# Editing a minibinder against a putative endonuclease

A tryptophan sits in a long loop near the end of the target, a putative endonuclease. Glutamates and leucines share that loop, while the target's strands bring a phenylalanine and a tyrosine to the site. Facing them is a helical minibinder of 75 residues. Every structure and binding outcome here is computed, not measured.

Target sequence: MYYAYIVASRSHNFYVGVTSDLMKRVWQHKEGIFEGYSKRYKCNRLVWFGAVLDAIAREKQLKGWSRVKKIGLIERQNPVWLDLSEGWGEEMVLPQQR

Starting binder: QSALELLERMMRRVERQIEQAERALSAPDFVEVQAEGGRRYTRASLERRLARLKKIRQILKEQSKAQKELEELLQ

Predicted complex (target, then binder):
Amino acid sequence: MYYAYIVASRSHNFYVGVTSDLMKRVWQHKEGIFEGYSKRYKCNRLVWFGAVLDAIAREKQLKGWSRVKKIGLIERQNPVWLDLSEGWGEEMVLPQQR
Amino acid sequence: QSALELLERMMRRVERQIEQAERALSAPDFVEVQAEGGRRYTRASLERRLARLKKIRQILKEQSKAQKELEELLQ
Repeated sequence: MYYAYIVASRSHNFYVGVTSDLMKRVWQHKEGIFEGYSKRYKCNRLVWFGAVLDAIAREKQLKGWSRVKKIGLIERQNPVWLDLSEGWGEEMVLPQQR
Repeated sequence: QSALELLERMMRRVERQIEQAERALSAPDFVEVQAEGGRRYTRASLERRLARLKKIRQILKEQSKAQKELEELLQ
């Protein structure tokens, strides 16, 4: 199964990608291990994703869309641009002696 | 990994984070908490995080419902 996804910065720069492992890919964006636009602009907040049958066709389609159209896609389900990956892999350390 | 399995994994993670935040906020002597990686939360910032997590949970619930309906249609 493949997923198309959009990761964004806090200033709403965004990057479109596809992956067979969404959670690993988002973690890789947060670690900044990819060179290029997403690292330069800190696009590491998962703002949209969807399962796709044809990953190559869907990625090409989305990358060809205008900025306004991509924003519409995000905001239909996530109008405030929440990071859908917030808290992945974080455990709270409760204070014992503070 | 199926799409429903991914959504279930994402849901379990957000639910765990909600439980941890609610447990911390219920402590009467709460001052602040620290997450792995050194991020610090005051009561106010943890409450804001909890509100965001609950909105994320709702988004995932809606996506899970839509995905279930799609898979039943394709059956």

Each variant is made from the best design so far, the incumbent, and compared with it. Edited positions always belong to the binder, and the partners they touch belong to the target.

## L to Y at position 6, I to D at position 56

L6 rests against Y3, L22 and M23, and I56 against L82 and L84. Can tyrosine and aspartate take over? Predicted affinity falls sharply, and the binder can no longer be placed reliably. Burying a charge between leucines is probably costly, though the bulky tyrosine may also interfere.

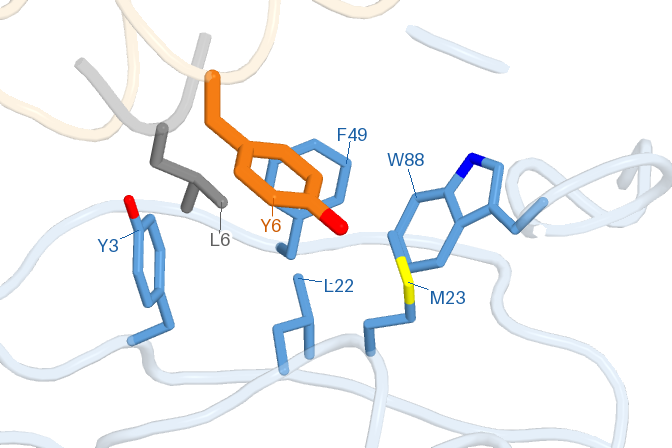
L to Y at position 6 near Y3, L22 and M23, with the old side chain gray, the new one orange and target residues blue. Only one of the repeated predictions is pictured each time, with dashes for its possible hydrogen bonds; some don't hold up in repeat predictions, and the text doesn't count them.

## Q to M at position 1, E to R at position 36

Q1 grazes the target's M1 and Y3, while E36 pairs backbones with E91. What do methionine and a charge reversal bring? Predicted affinity holds steady. R36 adds a salt bridge to E91, but the binder's R39 loses one to E90, perhaps cancelling the gain.

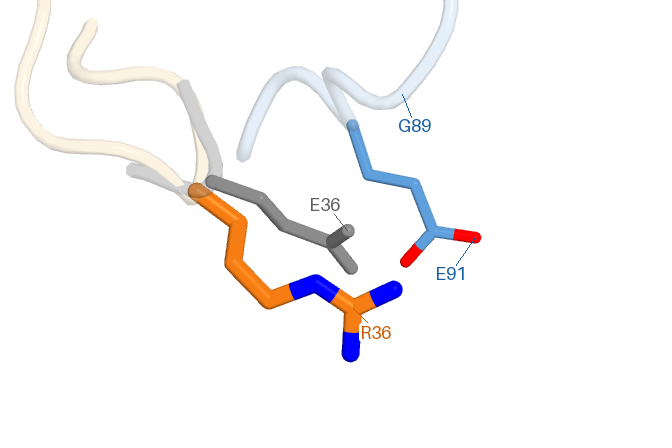
E to R at position 36, beside the target's G89 and E91.

## R to V at position 13, Q to R at position 17

In the first helix, R13 lies against M23 and W88, and Q17 hydrogen-bonds to the G87 backbone. How do valine and arginine compare? The variant is superior by the score and becomes the incumbent. V13 keeps the W88 contact, while R17 bonds to the G87 and E90 backbones and forms a salt bridge with E91. Arginine plausibly suits this acidic loop, although either edit could be responsible.

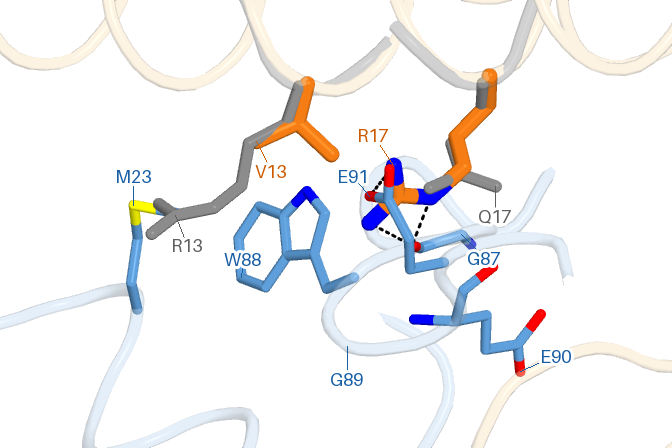
R to V at position 13 and Q to R at position 17, with the target's G87, W88, E90 and E91.

## R to E at position 23, A to E at position 35

R23 brushes L94, and A35 touches E90 and M92. Do two added acids matter? Expected affinity is about the same. E23 has no lasting partner, and E35 sits near the like-charged E90, where water may soften the repulsion.

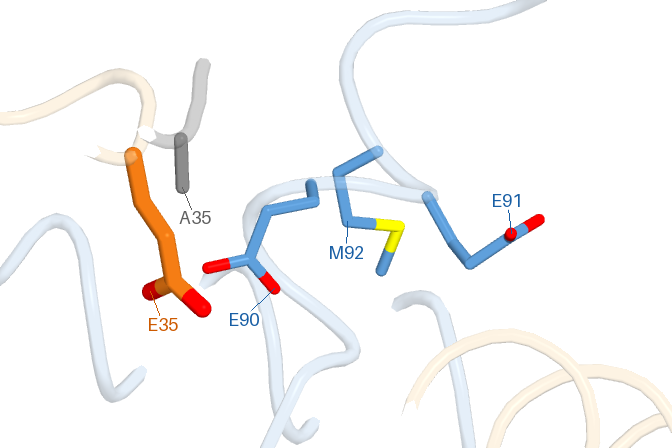
A to E at position 35, near the target's E90, E91 and M92.

## L to Q at position 6, L to K at position 60

Both leucines touch F49, and L6 also meets Y3, L22 and M23. Can polar side chains serve here? The pair is expected to reduce affinity greatly. Q6 bonds to the S20 and L22 backbones, and K60 to that of L84. These hydrogen bonds probably cannot repay the cost of stripping water from polar groups in a greasy patch.

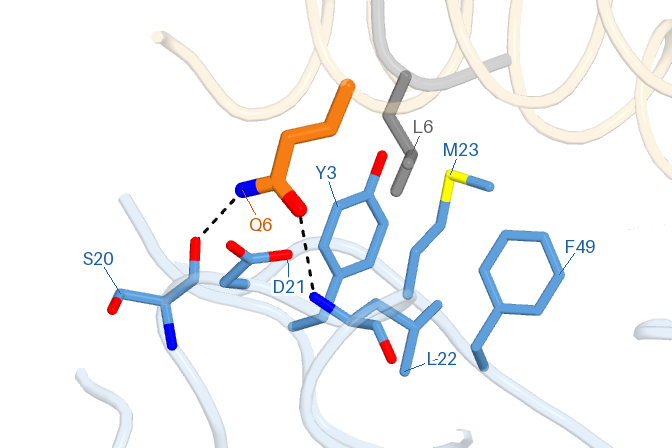
L to Q at position 6, among the target's Y3, S20, L22 and M23.

## A to I at position 24, A to N at position 35

A24 has no regular partner, while A35 meets E90 and M92. What does extra bulk do? Predicted affinity hardly moves. I24 reaches M92, but the binder's N35 and Q20 let go of it, which suggests an even trade.

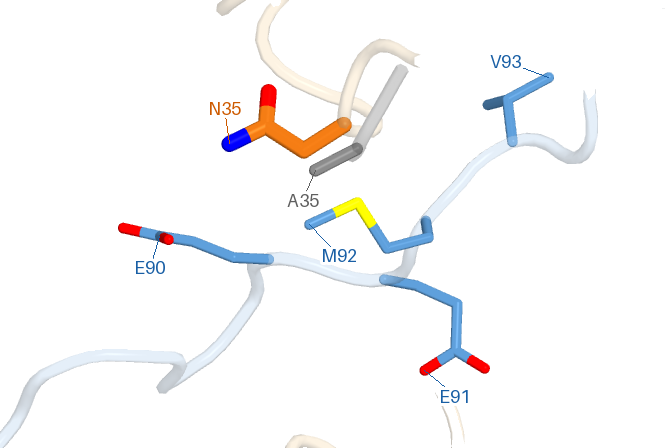
A to N at position 35, alongside the target's E90 through V93.

## E to A at position 36, G to I at position 37, Q to V at position 63

E36 touches E90 and pairs backbones with E91, G37 has no steady partner, and Q63 touches F49 and hydrogen-bonds to Q77. What if all three become hydrophobic? Predicted affinity rises, making this the incumbent. Neither A36 nor I37 holds the target, and V63 leans on Q77. Removing an acid beside the acidic loop may help, but the contacts do not clearly explain the gain.

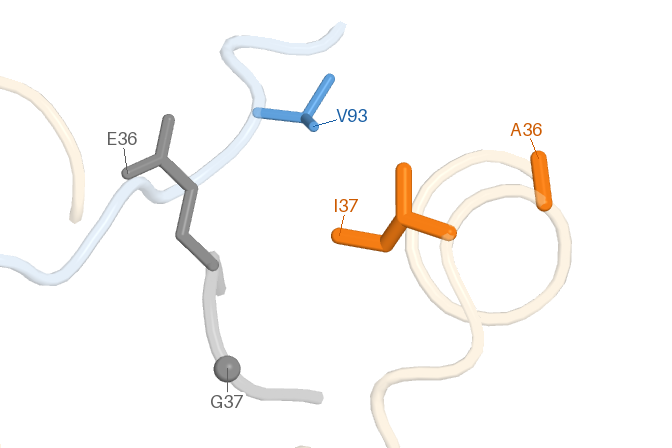
E to A at position 36 and G to I at position 37 near the target's V93, with the old binder laid onto the new pose.

## R to E at position 9, S to A at position 26

R9 lies along M23, and S26 makes no lasting contact. Does swapping them register? The variant is level by the score. E9 still touches M23, so this contact probably depends on the side chain's carbon stem more than its charge.

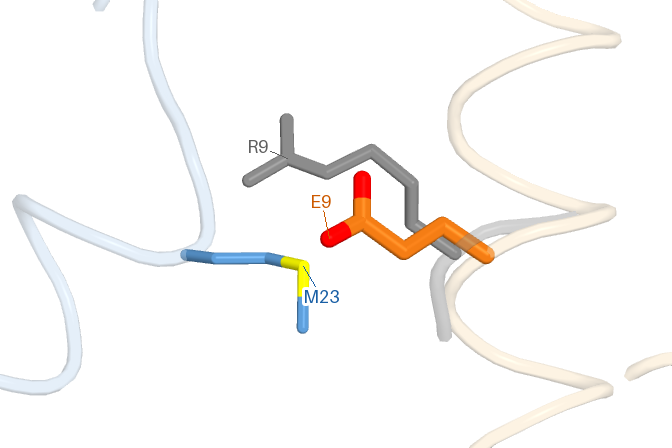
R to E at position 9, next to the target's M23.

## V to A at position 33, R to Y at position 49, V to Q at position 63

V33 skims V93, R49 forms salt bridges with E86 and E90, and V63 touches Q77. How does this trio of edits fare? It is inferior by the score. The pose shifts, Q63 regains its bond to Q77, and Y49 merely rests on E86. The lost salt bridges are a likely cause.

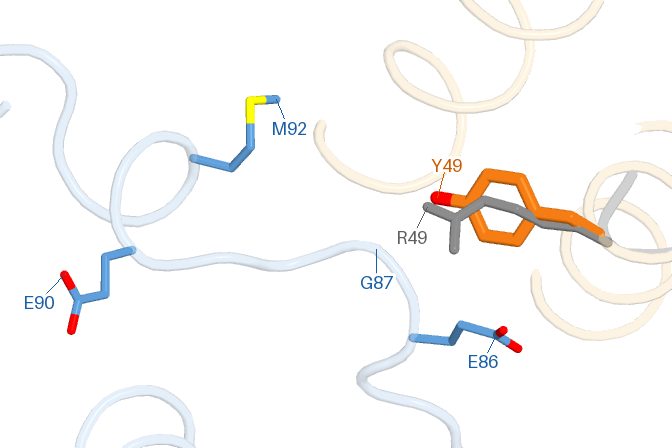
R to Y at position 49, facing the target's E86 and E90.

## A to M at position 3, A to G at position 21, R to Q at position 52

A3 lightly touches the target's M1, Y3 and A51, and A21 grazes M92. R52 contacts L82 and pairs with the charge of E86. Where do these edits lead? Predicted affinity falls. M3 settles against Y3, F49 and A51, but Q52 loses the salt bridge and glycine may loosen the first helix, either of which could outweigh the added packing.

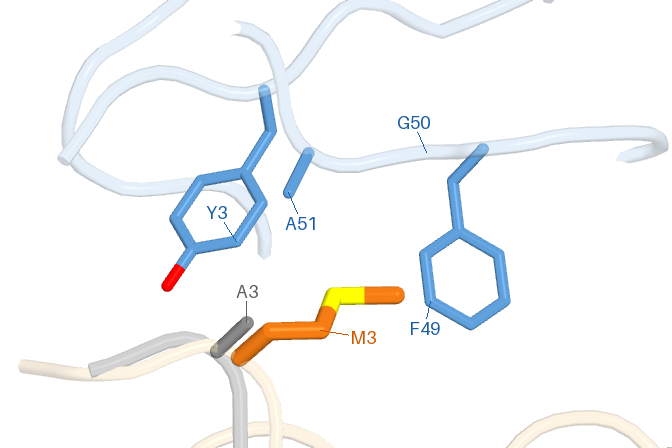
A to M at position 3, by the target's Y3, F49 and A51.

## R to N at position 39, I to Y at position 59

R39 only just reaches E90, while I59 nestles among Q77, N78 and L84. Do asparagine and tyrosine suit these spots? Together they are expected to reduce affinity. Y59 trades N78 for F49, and the binder's L60 and V63 lose their contacts, hinting that the ring crowds its neighbors.

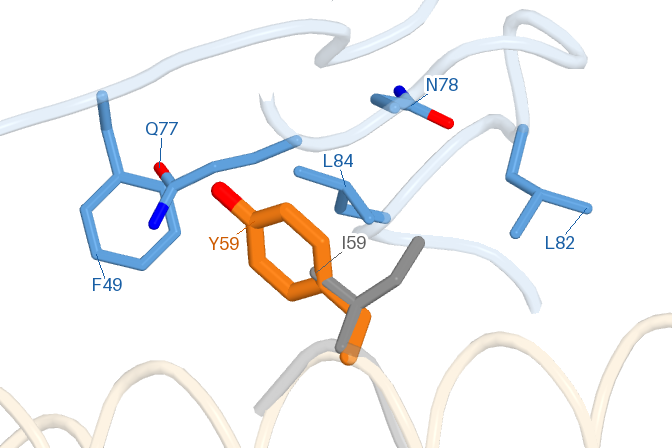
I to Y at position 59, amid the target's F49, Q77, N78 and L84.

## M to V at position 10, I to V at position 56

M10 spans F49 and W88, and I56 sits on L82 and L84. What happens when both shrink? The variant is inferior by the score. V56 keeps both partners, but V10 no longer reaches F49. Either valine may leave the hydrophobic interface underfilled.

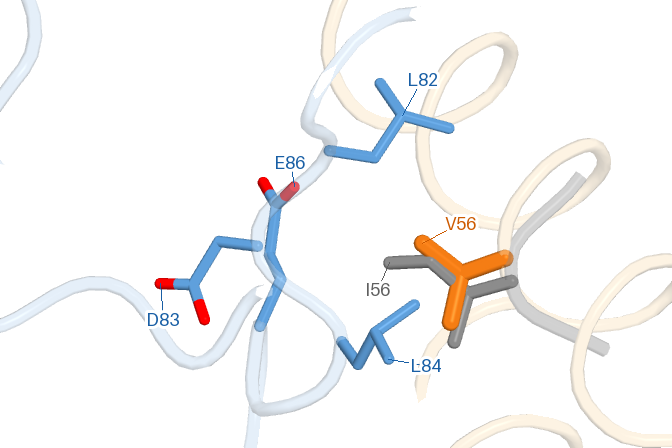
I to V at position 56, against the target's L82 and L84.

## V to A at position 33, A to S at position 35

In the second helix, V33 brushes V93 and A35 now lacks a partner. Do these positions count? Predicted affinity is essentially unchanged. Neither new residue engages the target, which probably explains the indifference.

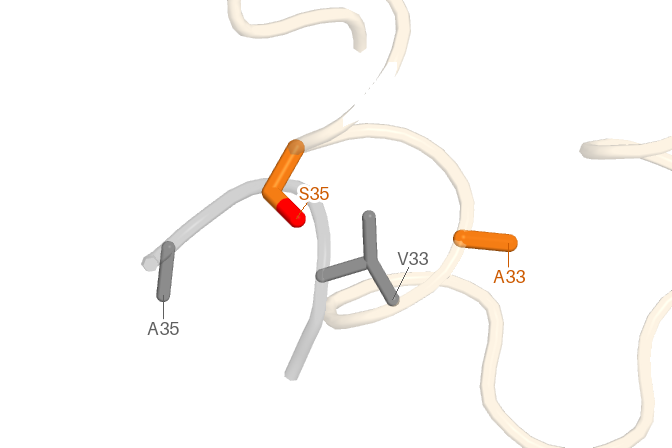
V to A at position 33 and A to S at position 35, with the old binder laid onto the new pose.

## R to Y at position 17, V to A at position 63

R17 bonds to the G87 and E90 backbones, and V63 meets Q77. Can tyrosine and alanine stand in? Predicted affinity falls steeply. Y17 keeps both hydrogen bonds but stops packing against E90, and A63 loses Q77. The missing charge and the lost packing may both contribute.

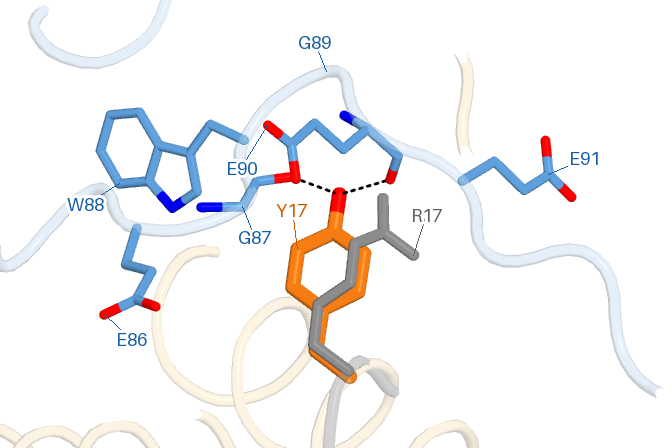
R to Y at position 17, along the target's E86 through E91.

## Q to E at position 20, A to S at position 35, V to Q at position 63

Q20 touches M92 and L94, A35 is unengaged, and V63 rests on Q77. What does more polarity do? The score shows no real difference. E20 bonds to the M92 backbone, S35 meets E90, and Q63 bonds to Q77. Repulsion between E20 and the target's E91 may offset these gains.

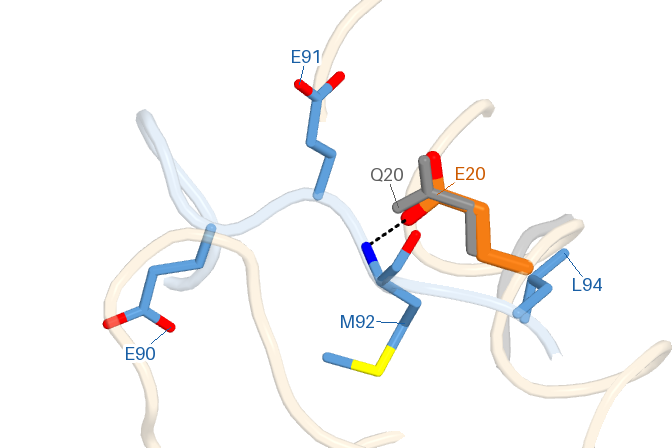
Q to E at position 20, near the target's E91, M92 and L94.

## Q to F at position 1, R to I at position 49

Q1 skims the target's M1 and Y3, and R49 bridges E86 and E90. How do hydrophobic replacements perform? They are expected to reduce affinity. F1 remains peripheral, and I49 scarcely reaches E86. As with tyrosine at position 49, the lost salt bridges seem the likeliest reason.

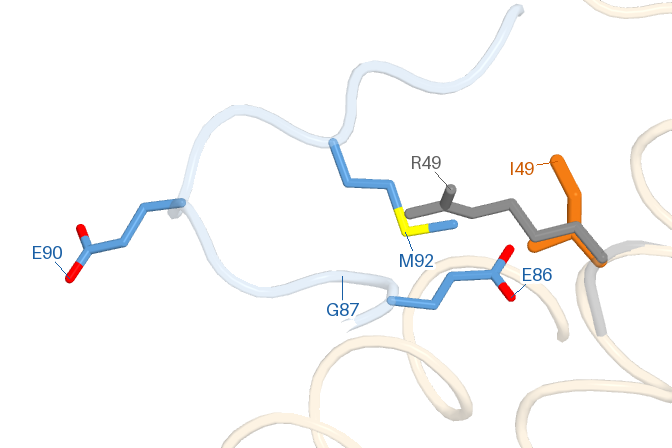
R to I at position 49, opposite the target's E86 and E90.

## V to I at position 33, I to Y at position 56

V33 grazes V93, and I56 fits against L82 and L84. Is there room for larger residues? The variant is far inferior by the score. No trustworthy pose emerges, so the contacts are unknown, but tyrosine is plausibly too large for the space beside the leucines.

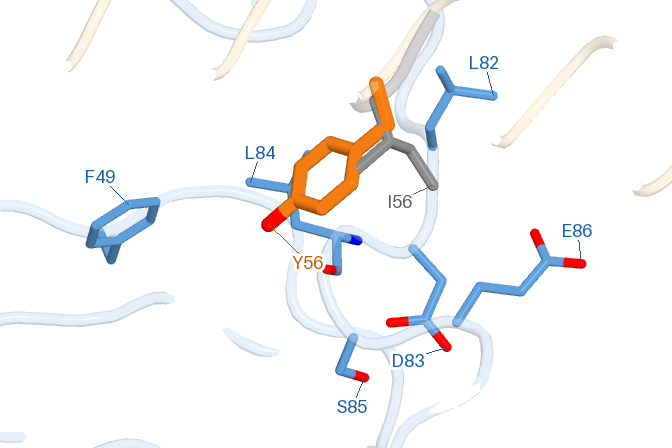
I to Y at position 56 near the target's F49, L82 and L84, with the variant laid onto the incumbent's pose.

## L to F at position 53, Q to N at position 67

The binder's L53 touches E86, while Q67 has no steady partner. What comes of a ring and a shorter amide? Predicted affinity falls a long way. F53 meets E86 and G87, N67 brushes A51, and the binder's V63 loses Q77. The ring may push the third helix out of place, though the contacts hardly explain so large a drop.

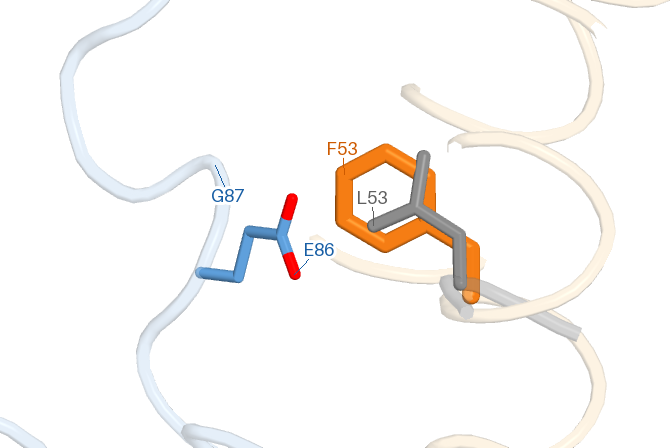
L to F at position 53, beside the target's E86 and G87.

## The resulting design and what the target wants

The best design carries R to V at position 13, Q to R at position 17, E to A at position 36, G to I at position 37 and Q to V at position 63.

Final binder: QSALELLERMMRVVERRIEQAERALSAPDFVEVQAAIGRRYTRASLERRLARLKKIRQILKEVSKAQKELEELLQ

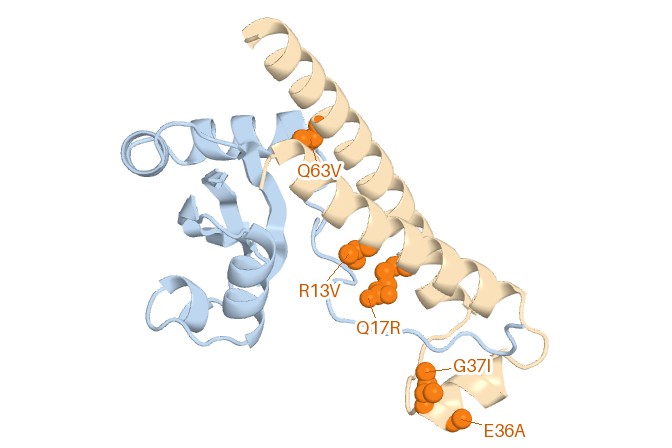
The final complex, with the target pale blue, the binder pale orange and side chains that differ from the start as orange spheres.

The predictions favor a snug hydrophobic face. The binder's L6, L7, M10, V13 and L60 cover the target's Y3, L22, M23, F49 and W88, while its I56, I59 and V63 cover Q77, N78, L82 and L84. They also favor arginines at binder positions 17, 49 and 52, facing the acidic loop around the target's E86 and E90.

Because edits come in groups, each position's role is an inference. Binder positions 9, 23, 24, 26 and 35 appear tolerant. The changes to avoid seem to be polar residues at 6, 56 and 60, aromatic rings at 53, 56 and 59, shrinking 10 and 56 together, and removing any of those three arginines.